The site on ribonuclease H poses a problem of mixed chemistry. Exposed carboxylates lie close to nonpolar side chains, so a binder must pair with charges that water already solvates well while also covering a hydrophobic surface.

Target sequence: MKPHQLFTDGGARGNPGPAGAGAILRAPDGTELEAISAYLGEMTNNQAEYRALLLGLQAAIDNDVRELEVCMDSELIVKQMKGEYKVKNPGMKELYQEAKVLVAKFDVINFTHIRREFNSDADLLVNQAIDAHI

Starting binder, a 72-residue miniprotein: QDLRELYRDRAFRRALRQEAIRVMAPERQSLSTILRTMLAEGRSLEEIGAFIEREFTPREREAVRRLQARFQ

Predicted structure:
Amino acid sequence: MKPHQLFTDGGARGNPGPAGAGAILRAPDGTELEAISAYLGEMTNNQAEYRALLLGLQAAIDNDVRELEVCMDSELIVKQMKGEYKVKNPGMKELYQEAKVLVAKFDVINFTHIRREFNSDADLLVNQAIDAHI
Amino acid sequence: QDLRELYRDRAFRRALRQEAIRVMAPERQSLSTILRTMLAEGRSLEEIGAFIEREFTPREREAVRRLQARFQ
């Protein structure tokens, strides 16, 4: 049985700068269950990426998803969530630990690095959130 | 219906998440996660109410009350 898929993206205009989160949750049959576009205020790109991940994970939990594939174009965050890279920055470490709390609620969860061109729908939601605010 | 019963409804869970995005600064979202965990675990209404009164701002508490009214 195929898992649900969550596509997340976060970014700031400036680093730090005005930031947005995008997330798309899809059922195994490809049906879009949720699309999230949220303005995050001022933060760094990596902070925005983690905030988008947190929003997406909670959306999956709210939809009773137990088996999830998380797709992100941030290789750094994917490797951090897989335990392959150390999270040193205190602010980033707090976000990482919040994500791990949510990850623990799934029966099966995997993180997959995808190329940016395959994450364009989530990227659009990021830009929509920032553009609508500023 | 109390908050725990409402939380069984997928539509209520979605609305609660959307309100948290709308009213809470990003750094406060962990409080929403804690509340959701308490609701999912079926913690007592006394514990849940005390947590909301202690940790949420008046604006955030009002948002919860409006959601309860909307889903009654």

Initially, the binder's second helix presents R10, R13, R14 and R17 to an acidic patch formed by target E34, D62 and D64, and rests I21 on target L55. From the third helix, P26 meets target L40, M43 and R51, R36 pairs with target D62, and T37 hydrogen-bonds to target K105.

All structures here are computer models, and their effects on binding are predicted rather than measured. Each design makes replacements in the best binder so far, called the reference.

## Design 1: positions 10 and 36

Replacing R with W at position 10 and R with E at position 36 brings a large predicted loss in complex formation. The arginines form salt bridges with target D64 and D62, respectively, and the variant has no reliable pose. Tryptophan cannot supply the charge, and glutamate may repel D62. The starting binder remains the reference.

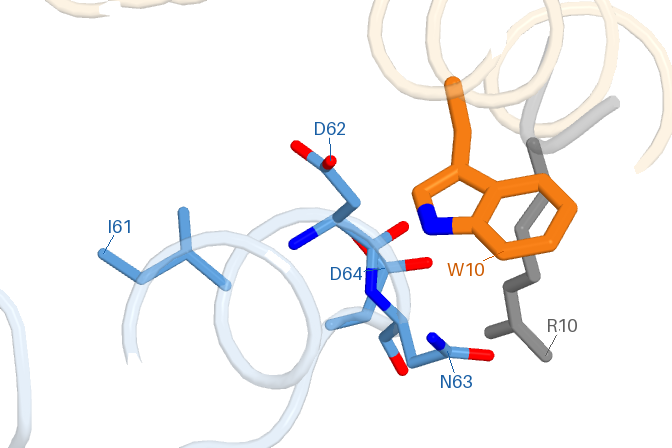
R to W at position 10, overlaid on the reference pose near target D62, N63 and D64, with the old side chain gray, the new one orange and target residues blue. These views use one predicted model apiece and draw its polar contacts as dashes; the description keeps to bonds found in a majority of the models.

## Design 2: positions 7 and 36

Y to D at position 7 and R to N at position 36 leave a much weaker predicted binder. Y7 only grazes target Q58 and D62, whereas R36 packs against Q58 and pairs with D62. No dependable pose emerges, perhaps because the pair adds negative charge and removes positive charge beside a carboxylate.

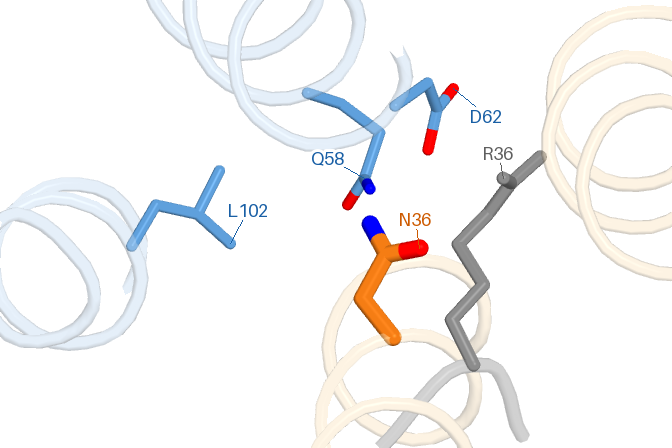
R to N at position 36, overlaid on the reference pose near target Q58, D62 and L102.

## Design 3: positions 17 and 27

With R to K at position 17 and E to D at position 27, the modelled hold on the target is far weaker. R17 bridges target E34 and D62 while lying against Q58 and A59; E27 merely brushes target R51. Both charges are conserved, yet the pose becomes uncertain. Lysine may lack the reach and broad hydrogen-bonding edge of arginine's guanidinium group.

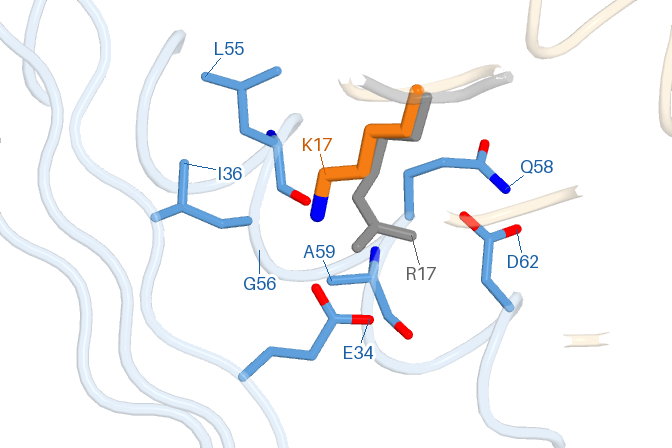
R to K at position 17, overlaid on the reference pose near target E34, Q58, A59 and D62.

## Design 4: positions 7 and 36

For Y to N at position 7 with R to N at position 36, the prediction is a large loss in affinity. N7 makes no lasting contact, and N36 only skims target Q58, without the bridge to D62. No acid is introduced this time, so lost contact is a likelier explanation than repulsion.

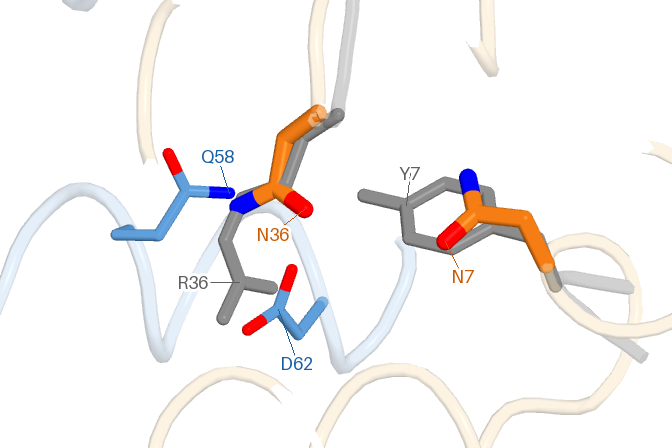
Y to N at position 7 and R to N at position 36, with target Q58 and D62.

## Design 5: positions 10 and 49

Against the reference, R to P at position 10 and G to A at position 49 are predicted to give a poorer binder. Proline gives up the salt bridge to target D64 and the packing against N63, retaining only glancing contact with D62 and D64. Position 49 stays off the interface, although an effect on the fold cannot be excluded.

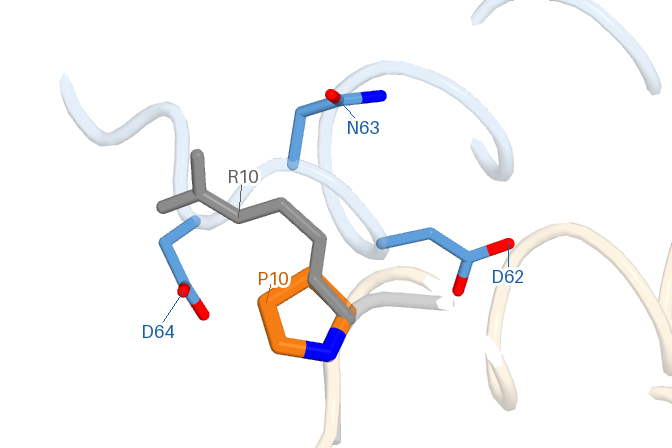
R to P at position 10, with target D62, N63 and D64.

## Design 6: positions 14 and 21

R to Y at position 14 and I to Y at position 21 carry a heavy predicted cost to complex formation. R14 pairs with target E34, and I21 rests on target L55. The variant cannot be placed reliably: tyrosine offers no charge at the first site and may be too bulky at the second.

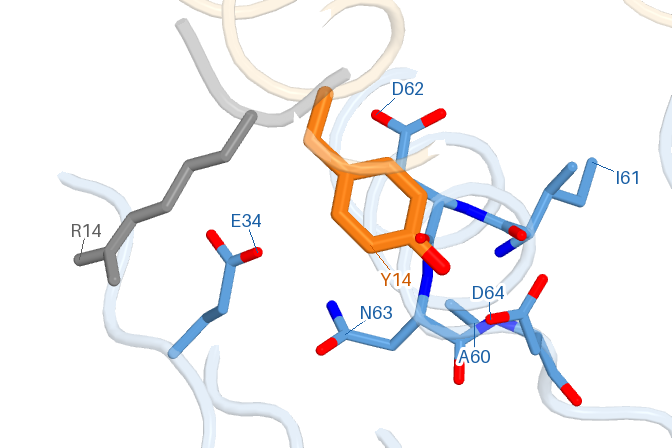
R to Y at position 14, overlaid on the reference pose near target E34 and D62.

## Design 7: positions 21 and 55

I to V at position 21 and E to H at position 55 leave a stronger predicted binder. Valine, smaller by a methylene, still packs against target L55, while binder position 55 has no persistent contact before or after. Binder P26 loses its packing with target L40, and R36 its bridge to D62, so the contacts do not explain the gain. This design becomes the reference.

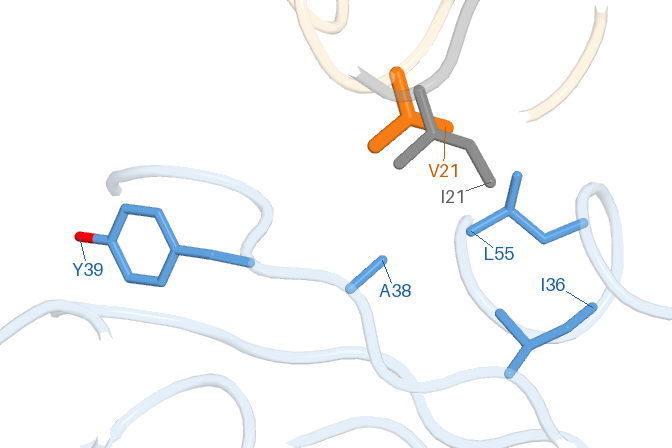
I to V at position 21, with target I36, A38, Y39 and L55.

## Design 8: positions 13 and 14

With R to A at both positions 13 and 14, the computed hold is much weaker. R13 hydrogen-bonds to the backbone of target D62 and pairs with D64, while R14 pairs with E34. Methyl groups can do none of this, which plausibly explains the lack of a credible pose.

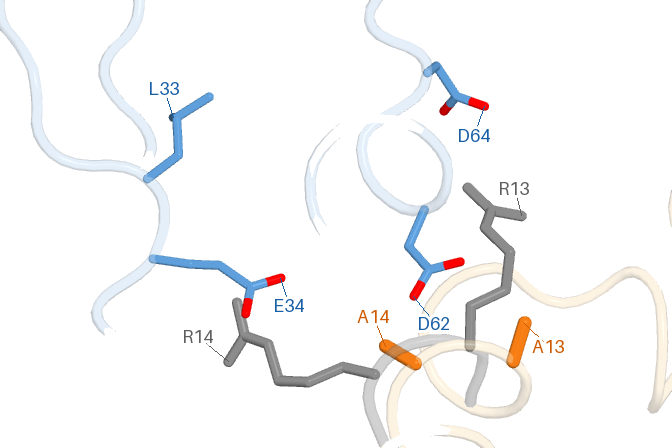
R to A at positions 13 and 14, overlaid on the reference pose near target E34, D62 and D64.

## Design 9: positions 25 and 49

A to P at position 25 with G to A at position 49 probably costs a great deal of affinity, according to the prediction. Neither original residue steadily touches the target, so contacts do not account for the uncertain pose. A proline in the loop just before binder P26 could distort the start of the third helix.

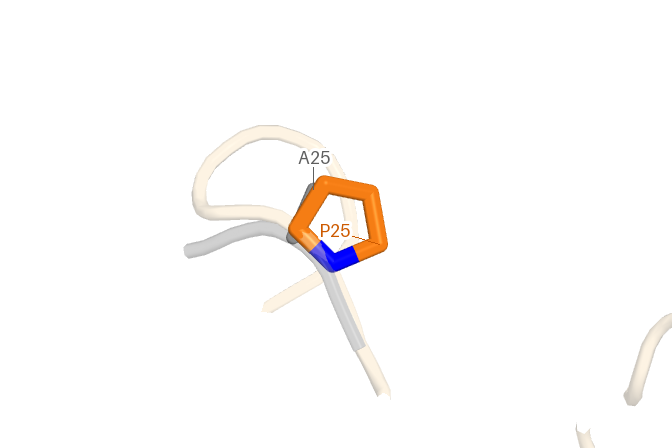
A to P at position 25, overlaid on the reference pose, with no target residue close enough to draw.

## Design 10: positions 10 and 21

Relative to the reference, R to P at position 10 and V to I at position 21 are predicted to make a far poorer binder. Position 10 loses its bridge to target D64 and its hydrogen bond to the N63 backbone. Isoleucine still meets target L55, and binder P26 regains target L40, but that packing apparently cannot compensate.

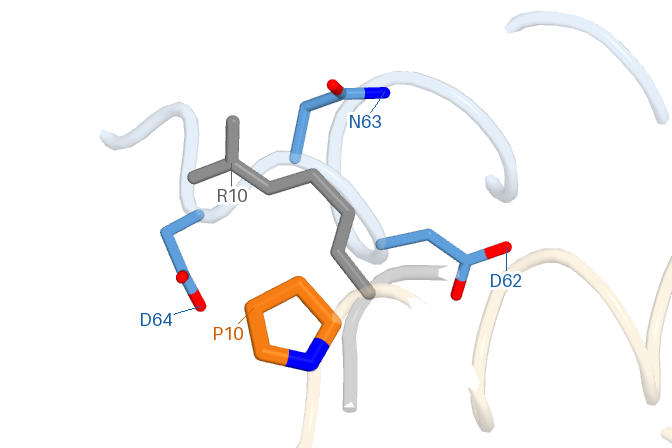
R to P at position 10, beside target D62, N63 and D64.

## Design 11: positions 13 and 14

R to D at position 13 and R to K at position 14 cause a steep predicted loss in complex formation. No convincing pose remains. Aspartate would bring a negative charge to where R13 engages target D62 and D64, and a lysine available to target E34 does not rescue the design.

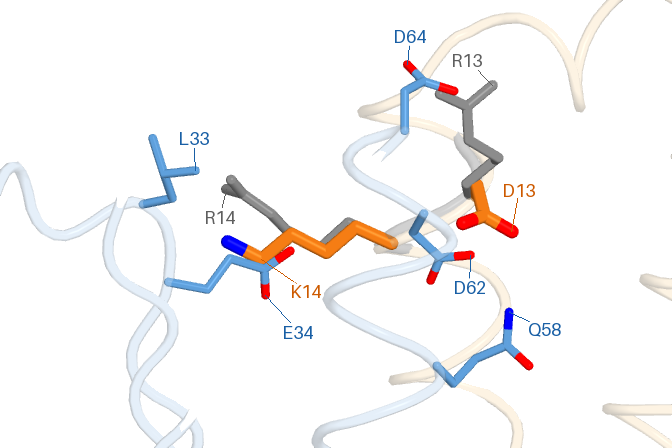
R to D at position 13 and R to K at position 14, overlaid on the reference pose near target E34, D62 and D64.

## Design 12: positions 21 and 27

V to I at position 21 and E to W at position 27 leave a binder expected to be much weaker, with no dependable placement. Isoleucine packs against target L55 in earlier designs, which casts suspicion on replacing the acid near target R51 with a bulky ring. However, both designs restoring isoleucine fare badly, so it may contribute.

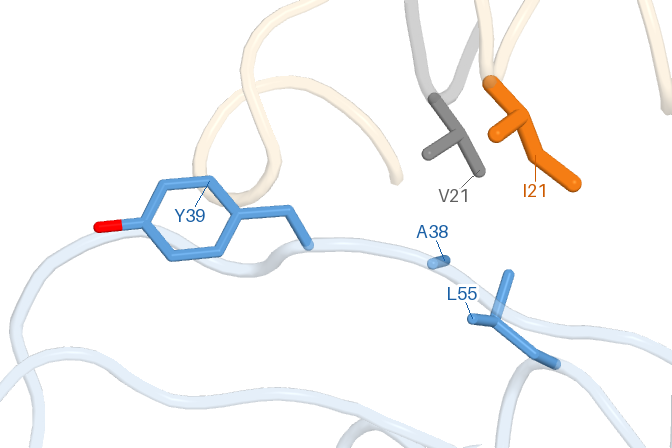
V to I at position 21, with target A38, Y39 and L55.

## Design 13: positions 17 and 29

With R to M at position 17 and Q to E at position 29, the modelled hold weakens sharply and the pose is unresolved. Methionine can mimic arginine's nonpolar stem against target Q58 and A59, but cannot bridge E34 and D62. Binder Q29 makes only slight contact with target R51, so the lost bridges seem the likelier cause.

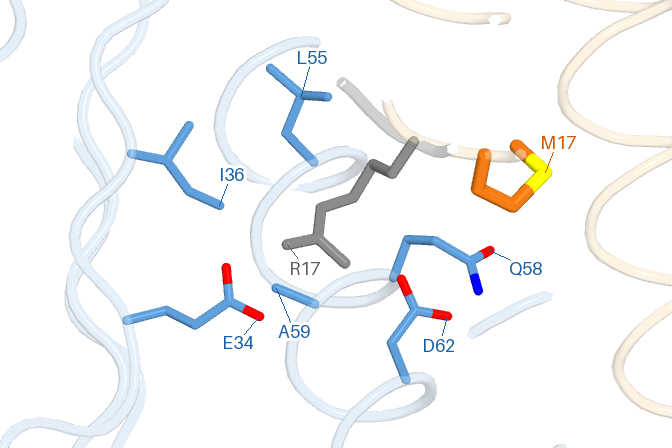
R to M at position 17, overlaid on the reference pose near target E34, Q58, A59 and D62.

## Design 14: positions 17 and 30

For R to F at position 17 with S to K at position 30, the predicted affinity falls greatly. Binder S30 lies at the fringe of target E98, where lysine might pair, but no trustworthy pose supports this. Phenylalanine would leave target E34 and D62 flanking an uncharged ring.

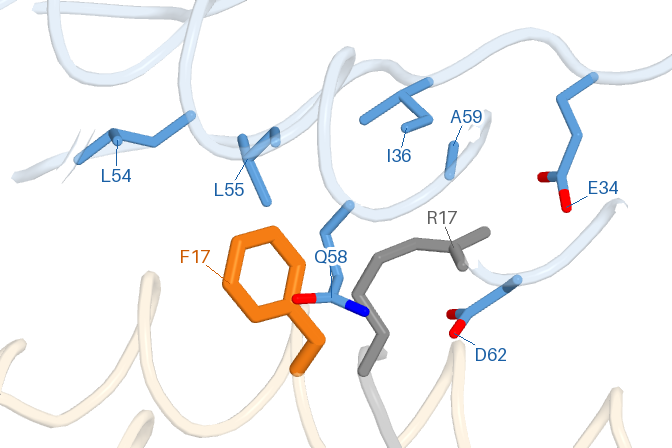
R to F at position 17, with target E34, L55, Q58, A59 and D62.

## Design 15: positions 13 and 14

Compared with the reference, R to H at position 13 and R to K at position 14 are predicted to give a much poorer binder. Its placement is uncertain. Histidine is short and mostly neutral, probably a poor substitute against target D62 and D64, and lysine may not reproduce arginine's fit to target E34.

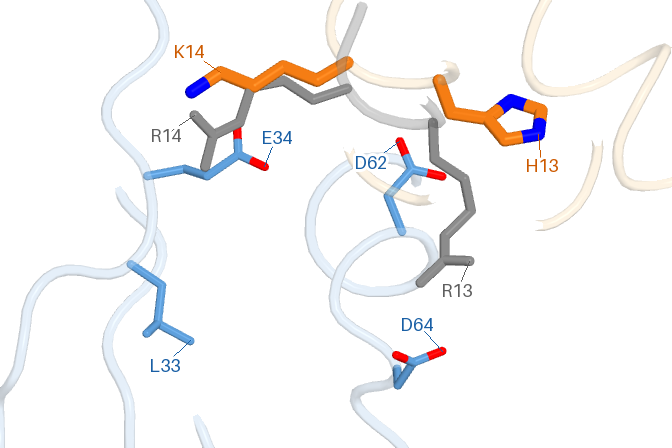
R to H at position 13 and R to K at position 14, overlaid on the reference pose near target E34, D62 and D64.

## Design 16: positions 10 and 26

R to P at position 10 and P to F at position 26 bring a large computed loss in complex formation. No reliable pose survives. Besides removing R10's link to target D64, the design replaces the compact proline that packs against target M43 and hydrogen-bonds through its backbone to R51. Phenylalanine may crowd that approach.

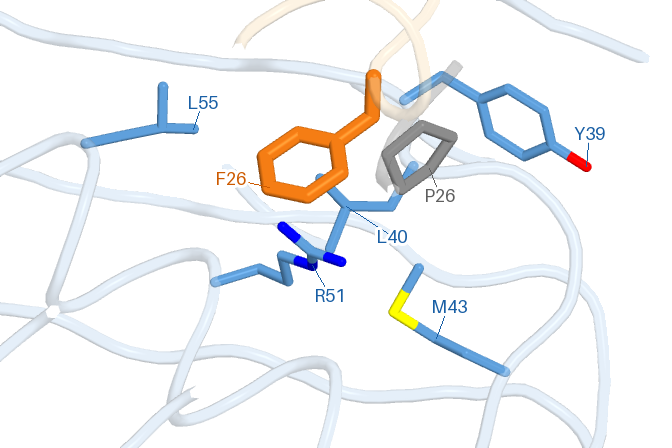
P to F at position 26, with target L40, M43, R51 and L55.

## Design 17: positions 10 and 29

R to P at position 10 and Q to W at position 29 leave a stronger predicted binder. P10 again only grazes target D62 and D64. Where glutamine brushed target R51, however, tryptophan packs against L40, R51 and L55, and binder P26 recovers L40.

An indole suits both leucine surfaces and the flank of an arginine. Since the other P10 designs all lose ground, W29 is the likely source of the gain, though it is never tested alone. Both replacements enter the reference.

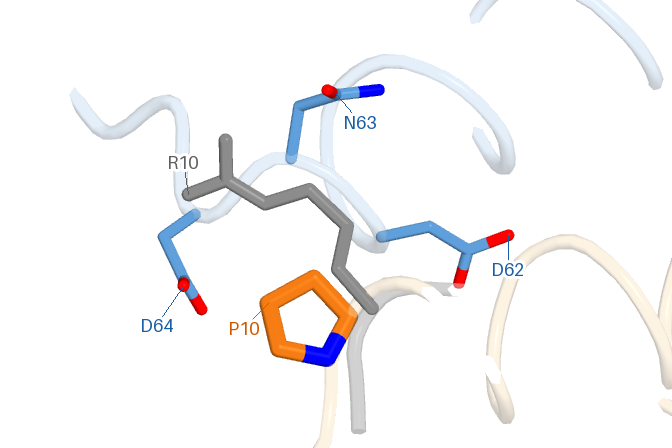
R to P at position 10, near target D62, N63 and D64.

## Design 18: positions 32 and 59

With S to M at position 32 and R to E at position 59, the predicted hold on the target is stronger. Neither position touches it consistently, before or after, so contacts offer no explanation. Methionine's greater helix propensity might help indirectly. This design becomes the reference.

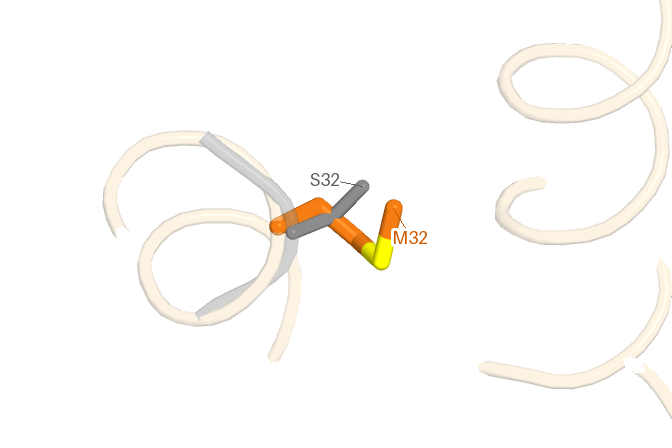
S to M at position 32, with no target residue close enough to draw.

## Design 19: positions 17 and 27

For R to Q at position 17 with E to I at position 27, the prediction is a severe loss in affinity. The variant has no well-defined pose. Glutamine can donate hydrogen bonds but lacks the charge that ties R17 to target E34 and D62, and isoleucine removes the acid near target R51. The reference stands.

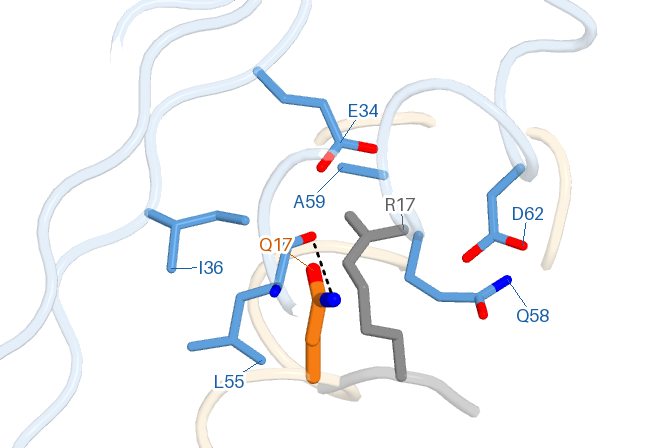
R to Q at position 17, overlaid on the reference pose near target E34, Q58, A59 and D62.

## What the site asks of a binder

The best binder is design 18, which has a confidently modelled interface and is predicted to bind far better than the start. It carries P10, V21, W29, M32, H55 and E59.

Final sequence: QDLRELYRDPAFRRALRQEAVRVMAPERWSLMTILRTMLAEGRSLEEIGAFIERHFTPEEREAVRRLQARFQ

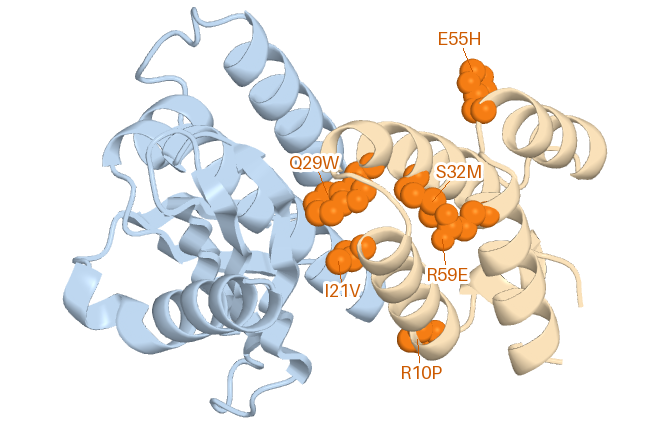
The final complex, with the target pale blue, the binder pale orange and side chains that differ from the start as orange spheres.

The predictions favor arginine at binder positions 13, 14 and 17, facing target E34, D62 and D64. Every design replacing any of them fares far worse, even with lysine at 14 or 17, although each carries a second replacement. R10 can be given up, at least alongside W29.

On the nonpolar side, they favor a compact proline at binder position 26 and a broad aromatic, tryptophan, at 29, together covering target L40, M43, R51 and L55. Valine is the preferred residue so far at 21. R36 is best kept against target Q58, even though its original salt bridge proves dispensable.

The changes to avoid, on these predictions, are acids facing the acidic patch, shorter or neutral substitutes for the central arginines, bulky rings at 21 or 26, and proline at 25. Replacing E27 also accompanies only losses. Because all replacements come in pairs, these preferences are inferences, firmest where several designs agree.